Mutating a minibinder against the endoribonuclease YbeY

The binder covered a surface of bacterial YbeY made up of an exposed strand and the helices and loops around it. Aromatic rings, histidines and charged side chains lined this surface. The binder, 77 residues long, lay with its first strand paired to the target's.

Target sequence: MSATVQCKEGALPLTSAEVQQLWLTTIAEREHADDPVTVRCVSEQEMVELNTTYRKQAKPTNVLTFSYDQEHDVALCLAVAIREASDRGVELRDYVALLVVHAFVHATGLDHEQSTGDAVEVAATEKNILTAAGYNAIAL

Starting binder: SRYVVVQPIGDNETVVVLPSGKRVVVLLEDDGNFDVSVYENLEALVPVRVFVVPAAEARRLRRLGPRALVRFLRENV

Structure prediction before any mutation:
């Protein structure tokens, strides 16, 4: 499997097979190589440490994508994702799928929520991936 | 010899740690430019260099992805 999950059993609202499906759908949509990808659950404290080390922001965030030459590591903080999904009134499973897909799109390109043209293309790509994989495609 | 590109969601920031050990912060501005700040290492809090990448080049780098950004930075930092 080129996409793996490192989370406590039952913690992530997606199975390893579902994460693999999202990765395969992403690389097919993006016409990207099948690089090794790990989705790893981190505590809120671990995320604060990562965010401080790399971004100098002493606070947690939902997800950070680490890209190396031909492999990627997605650090996902479920504590933050749970709060954000609740605040937005969306299902946690759909929100986590969105965060994972967004991270996978980042791994294949530098997609940011910026200029109208690029942002629309990125949102459409993410929506296509989520819909093809059977999720309710919510927007960031 | 190794690098890492760190990308948050919902933020216009990309951080690159180059094989040299420099930490480079790339901010996408509303006008499409990259504002680039170069730090001597992971611990540094004051940049040693700042510069702007014009929007056309920034867009090209964003579409080509993390490896292209690293290559550009290695050539320009």
């Amino acid at each position: 499997m080129s996409a793996t999950v490192q989370c406590k059993e039952g913690a992530l609202p997606l199975t390893s097979a579902e994460v693999q499906q999202l990765w395969l759908t992403t690389i097919a949509e993006r016409e990207h190589a099948d690089d090794p990808v790990t989705v790893r659950c981190v505590s809120e404290q671990e995320m604060v440490e990562l965010n401080t080390t790399y971004r100098k922001q002493a606070k947690p965030t939902n997800v950070l994508t680490f890209s190396y030459d031909q492999e990627h590591d997605v650090a996902l903080c479920l504590a933050v994702a749970i709060r954000e999904a609740s605040d937005r009134g969306v299902e946690l499973r759909d929100y986590v799928a969105l965060l994972v897909v967004h991270a996978f799109v980042h791994a294949t390109g530098l997609d940011h929520e910026q200029s109208t043209g690029d942002a629309v293309e990125v949102a459409a790509t993410e929506k296509n991936i989520l819909t093809a994989a059977g999720y309710n495609a919510i927007a960031l | 010899s190794r690098y890492v590109v760190v990308q948050p969601i919902g933020d216009n920031e990309t951080v690159v740690v180059l094989p040299s050990g420099k930490r480079v912060v790339v901010l996408l501005e509303d006008d499409g430019n990259f504002d680039v700040s170069v730090y001597e290492n992971l611990e540094a809090l004051v940049p040693v260099r700042v510069f702007v990448v014009p929007a056309a080049e920034a867009r090209r780098l964003r579409r080509l992805g993390p490896r292209a950004l690293v290559r550009f930075l290695r050539e320009n930092v």

All structures and binding outcomes described here came from computational prediction, not from measurement. Each trial mutated the reference, meaning the best binder up to that point, and was compared with it.

1. Tyrosine in place of Leu42, in a binder loop, was predicted to weaken binding. Like leucine, it rested against the target's Tyr54 and made a backbone hydrogen bond to Lys56, but the binder's nearby Leu45 lost contact with that lysine. The larger ring may have disturbed the loop's fit.

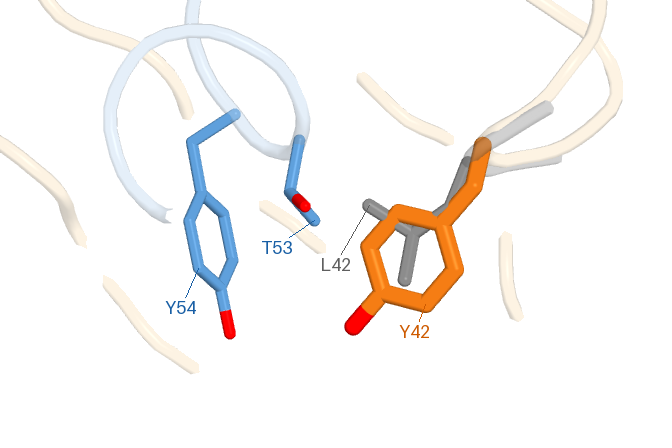
Tyrosine in place of Leu42 near the target's Thr53 and Tyr54, with the old side chain gray, the new one orange and target residues blue. Only one of the repeated predictions is pictured each time, with dashes for its possible hydrogen bonds; the text counts only contacts that most of the models share.

2. Histidine in place of Arg67, in the binder's second helix, was predicted to weaken binding greatly. Arginine had formed a salt bridge with the target's Asp69, which the shorter, mostly neutral histidine only grazed. The binder's Tyr3 also lost a hydrogen bond to that aspartate, and a new bond from its Arg23 to the backbone of the target's Tyr54 did not compensate.

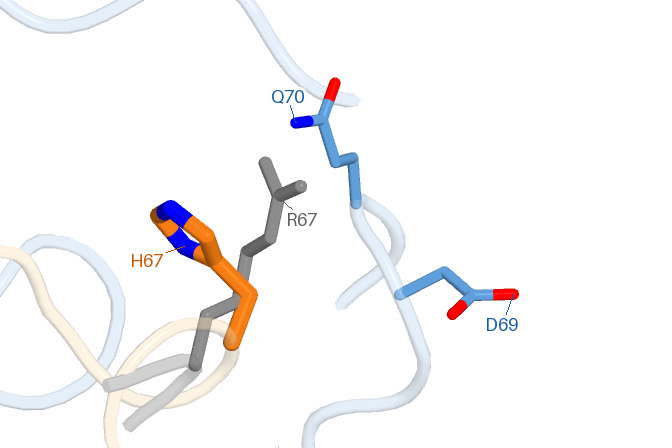
Histidine in place of Arg67, with the target's Asp69 and Gln70.

3. With asparagine in place of the binder's Arg67, predicted binding weakened sharply. Asparagine hardly reached the target's Asp69 and Gln70, and the changes at the binder's Tyr3 and Arg23 recurred. Polarity alone seemed insufficient here: the position probably needed arginine's length and positive charge.

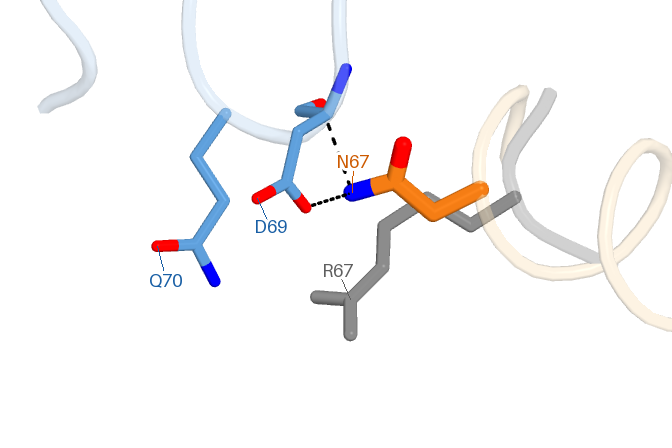
Asparagine in place of Arg67, with the target's Asp69 and Gln70.

4. Leucine in place of Gln7, on the binder's first strand, was predicted to weaken binding substantially. The backbone still paired with the target's Thr65, and leucine still touched His106, but it could not hydrogen-bond to that histidine as glutamine had. The binder's Tyr3 lost its bond to the target's Asp69 backbone, and its Pro66 left the target's Ser67. A branched, nonpolar side chain may have unsettled the strand.

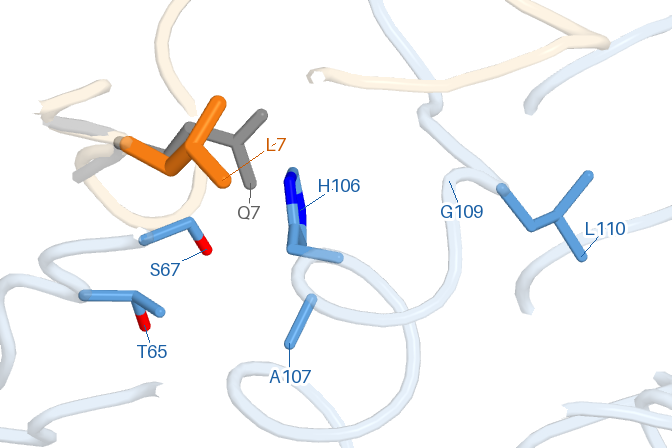
Leucine in place of Gln7, with target residues including Thr65, Ser67 and His106.

5. Isoleucine in place of Val4, phenylalanine in place of Arg23 and tyrosine in place of Arg63 were together predicted to weaken binding greatly. On the target, isoleucine added Tyr54 to valine's contacts with Phe66 and Tyr68, phenylalanine removed a like charge beside Lys56, and tyrosine reached His112, where arginine had no lasting contact. However, the binder's Tyr3 lost a hydrogen bond to the target's Asp69, and its Val15 and Leu45 lost their packing. No single mutation could be blamed.

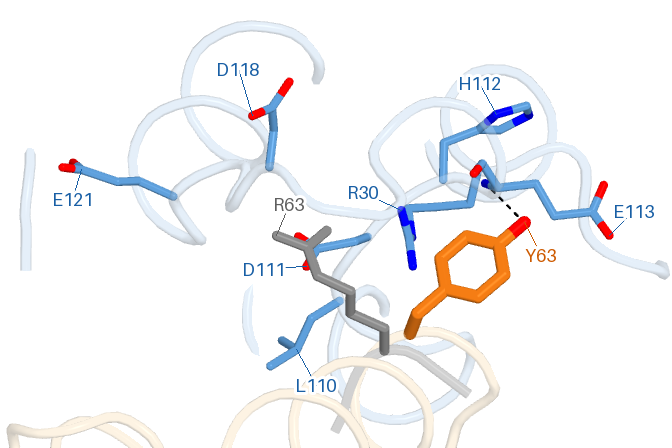
Tyrosine in place of Arg63, with target residues including Leu110, Asp111 and His112.

6. A large weakening of binding was predicted for tryptophan in place of Val4, on the binder's first strand. Both side chains lay against the target's Phe66 and Tyr68, but the target's Asp69 now lost its salt bridge with the binder's Arg67 and a hydrogen bond with Tyr3. The bulky ring may have pushed this end of the interface apart.

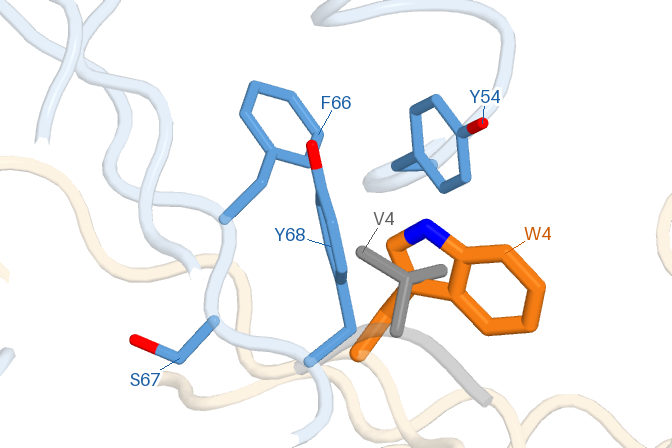
Tryptophan in place of Val4, with the target's Tyr54, Phe66, Ser67 and Tyr68.

7. Combining methionine in place of Pro8, isoleucine in place of Arg23 and arginine in place of Glu43 was predicted to weaken binding severely. Methionine kept proline's contact with the target's Arg55 and added Thr61 and Leu64. The other new side chains made no lasting contact, whereas their predecessors had lain near the target's Lys56. The binder's Val15, Leu42 and Leu45 also lost their packing around the target's Tyr54 and Lys56, perhaps outweighing methionine's gains.

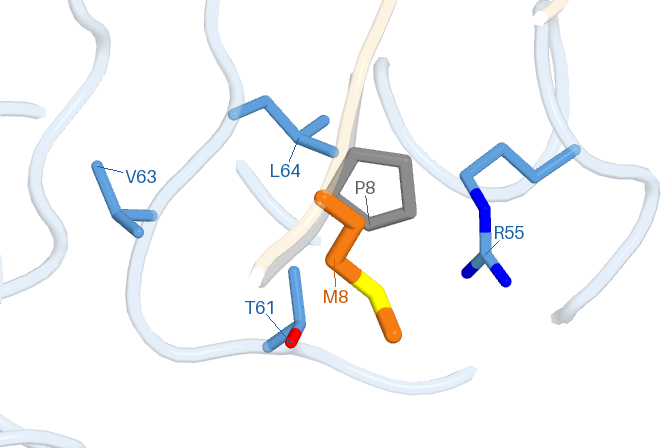
Methionine in place of Pro8, with the target's Arg55, Thr61, Val63 and Leu64.

8. Arginine in place of the binder's Gln7 was predicted to leave binding about the same, and was not retained. It kept the backbone pairing with the target's Thr65 but gave up both the hydrogen bond and the packing with His106. Loss of that bond alone was therefore unlikely to explain the leucine result in trial 4. The position seemed instead to tolerate long, flexible, polar side chains.

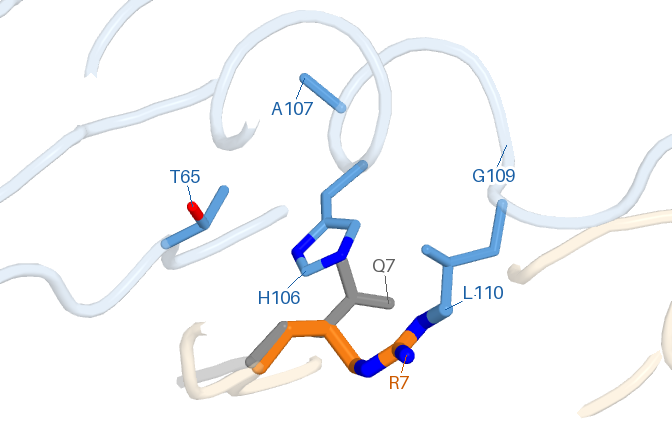
Arginine in place of Gln7, with target residues including Thr65 and His106.

9. Tyrosine in place of Arg62, in the binder's first helix, was predicted to weaken binding. Arginine had only brushed the target's Gly109, Leu110 and Asp118, while the tyrosine settled against Leu110 and made a backbone hydrogen bond with it. These added contacts did not explain the outcome.

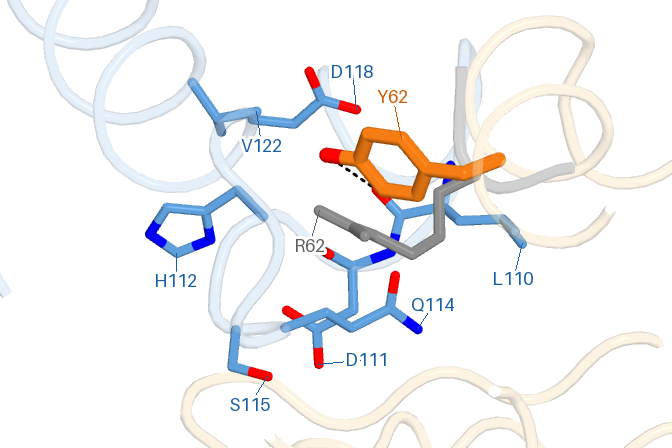
Tyrosine in place of Arg62, with target residues including Leu110, His112 and Asp118.

10. Predicted binding weakened greatly with tyrosine in place of Arg23, tyrosine in place of Arg63 and alanine in place of Leu69. The binder's Tyr23 stayed against the target's Lys56 and bonded to the Tyr54 backbone, while its Tyr63 newly touched the target's Leu110. Binder position 69 had no lasting target contact before or after, though shrinking it may have loosened the fold. As in trial 5, the binder's Tyr3 lost a hydrogen bond and Leu45 its packing, and the mutations' effects could not be separated.

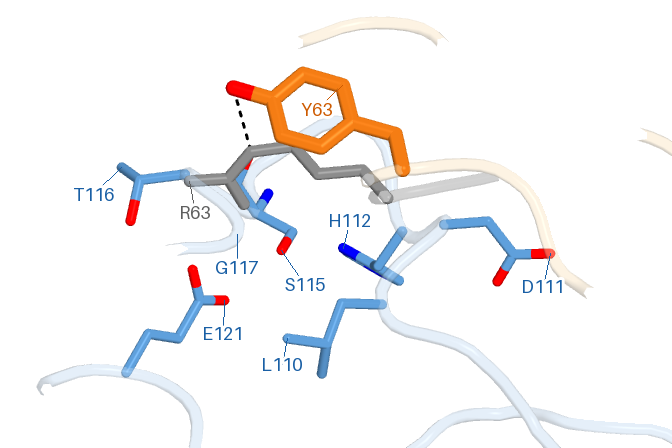
Tyrosine in place of Arg63, with target residues including Leu110, Asp111 and His112.

11. Serine in place of Ile9, in the loop after the binder's first strand, was predicted to strengthen binding. Isoleucine had nestled among the target's Val63, Leu99, His102 and Leu140. Serine traded that packing for a hydrogen bond to the target's Asn62, and the backbone of the binder's Pro8 gained one to the target's His106. The small polar residue may have let the loop settle into better hydrogen-bonding geometry. This variant became the reference.

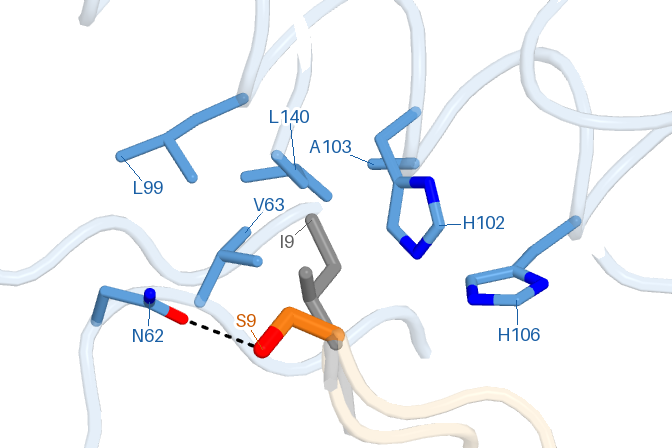
Serine in place of Ile9, with target residues including Asn62, Val63, His102 and His106.

12. Isoleucine in place of Tyr3, just before the binder's first strand, was predicted to weaken binding. Tyrosine had lain against the target's Tyr68 and Asp69 and hydrogen-bonded to their backbone, whereas isoleucine only skimmed Ser67 and Tyr68. The binder's Arg2 gained a salt bridge with the target's Glu71 and contact with Tyr68, apparently too little to replace the ring and its polar contacts.

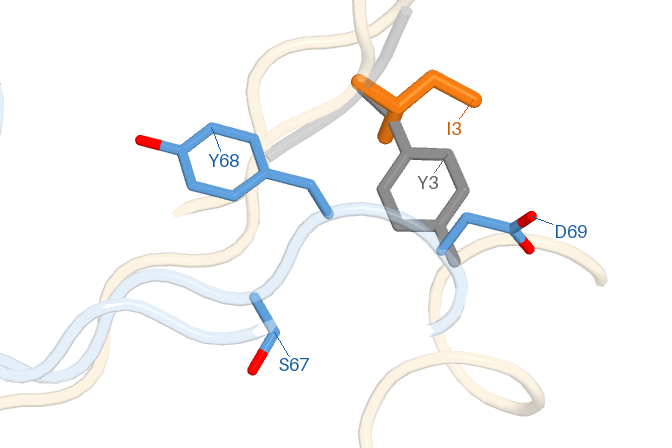
Isoleucine in place of Tyr3, with the target's Ser67, Tyr68 and Asp69.

13. Arginine in place of Gln7, glutamine in place of Ser9 and aspartate in place of Pro66 were jointly predicted to strengthen binding. Arginine kept glutamine's contacts and added a hydrogen bond to the backbone of the target's His106. The binder's Gln9 preserved the bond to the target's Asn62 and also reached His102 and Leu140, while the backbone of the binder's Gly10 bonded to both histidines. Aspartate largely gave up proline's contacts with the target's Ser67 and Ala107. A better-seated loop plausibly explained the gain, but no mutation could take sole credit. All three were carried into the new reference.

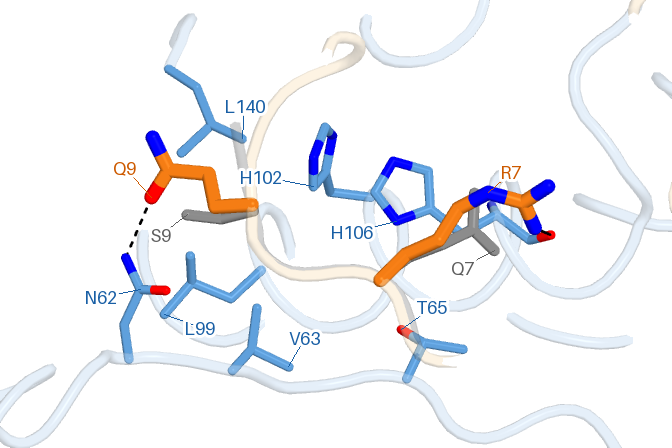
Arginine in place of Gln7 and glutamine in place of Ser9, with target residues including Asn62, His102, His106 and Leu140.

14. Little change in binding was predicted for isoleucine in place of Val6, serine in place of Pro8 and aspartate in place of Gly10. Isoleucine matched valine's contacts with the target's Tyr54 and Phe66. Serine added a hydrogen bond to the target's Arg55, and its backbone took over the bonds to His102 and His106 that the binder's Gly10 had made. The binder's Gln9 lost contact with the target's Leu140. Gains and losses seemed to cancel, and the reference stood.

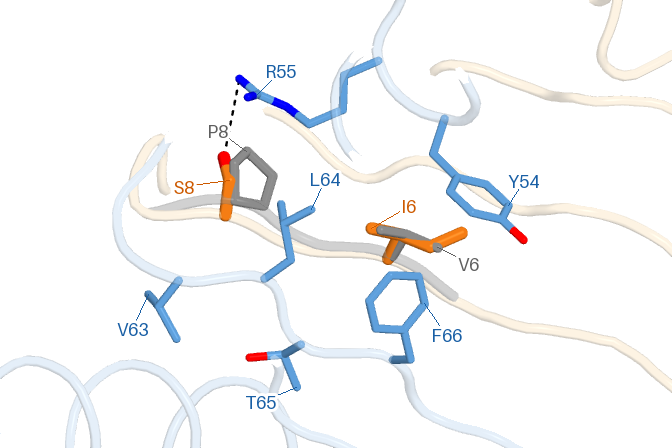
Serine in place of Pro8 and isoleucine in place of Val6, with target residues including Tyr54, Arg55 and Phe66.

15. Asparagine in place of Val5, glutamine in place of Glu13 and serine in place of Leu42 were predicted to weaken binding drastically. The variant could not be placed reliably on the target, so its contacts were unknown. In the reference, Val5 had paired with the target's Ser67 backbone, Glu13 had formed a salt bridge with Arg55, and Leu42 had covered Thr53 and Tyr54. Disturbing these anchors together may have been too much.

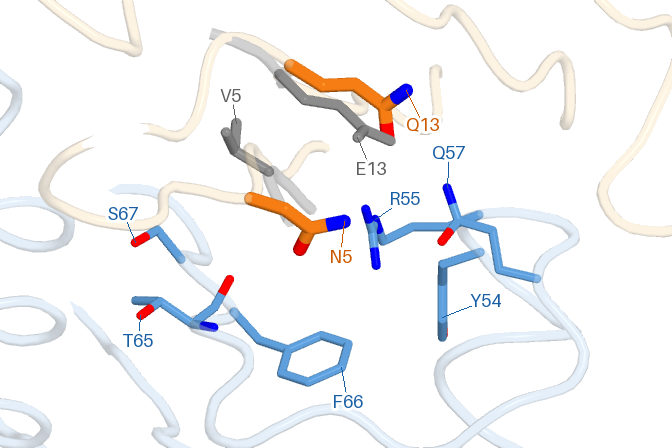
Asparagine in place of Val5 and glutamine in place of Glu13, overlaid on the reference pose, with target residues including Tyr54, Arg55 and Ser67.

16. Glutamate in place of the binder's Arg62 left predicted binding essentially unchanged. Arginine had only grazed the target's Leu110, Asp111 and Asp118, whereas glutamate lay against His112 and hydrogen-bonded to it. Elsewhere, the binder's Arg23 lost its bond to the backbone of the target's Tyr54. As in trial 9, added contact with this target loop brought no predicted benefit, and the reference stood.

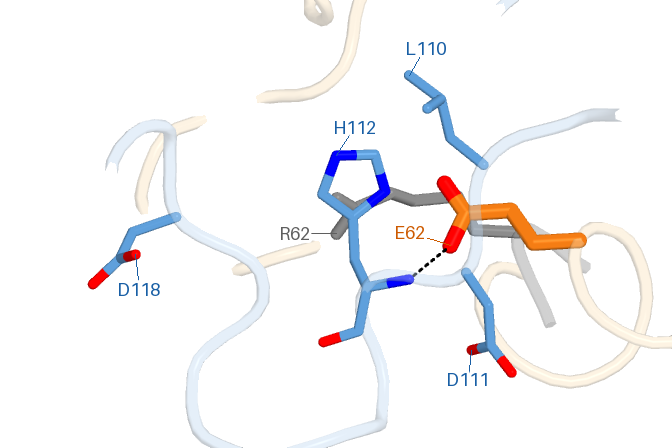
Glutamate in place of Arg62, with the target's Leu110, Asp111, His112 and Asp118.

The best design overall came from trial 13, with arginine in place of Gln7, glutamine in place of Ile9 and aspartate in place of Pro66. It had a confidently modelled interface and was predicted to bind more strongly than the starting binder.

Final binder: SRYVVVRPQGDNETVVVLPSGKRVVVLLEDDGNFDVSVYENLEALVPVRVFVVPAAEARRLRRLGDRALVRFLRENV

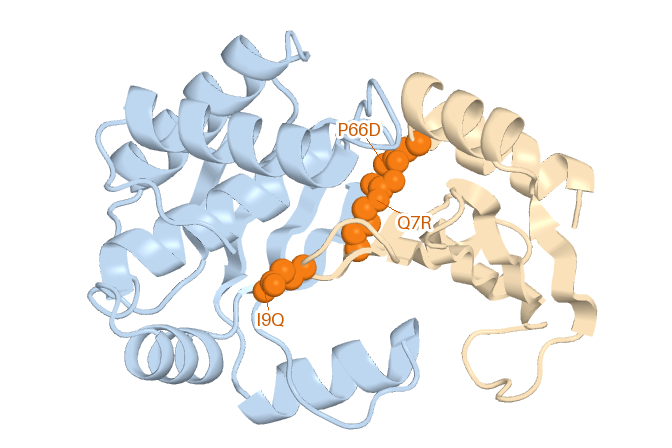
The final complex, with the target pale blue, the binder pale orange and side chains that differ from the start as orange spheres.

The predictions favored a binder strand paired through positions 5 and 7 with the target's Ser67 and Thr65, with compact hydrophobic residues at 4 and 6 against the target's Phe66 and neighboring tyrosines. At one end, they favored the binder's Tyr3 and Arg67 holding the target's Asp69. At the other, they favored a long polar side chain at 7 and a hydrogen-bonding one at 9, near the target's His106 and Asn62. The binder's Leu42 covered the target's Tyr54, and its Glu13 met Arg55, although that salt bridge was never tested alone. The predictions argued against bulky aromatics at binder positions 4, 42 and 62, leucine at 7, and any trade of the bonds to the target's Asp69 for contacts at the rim.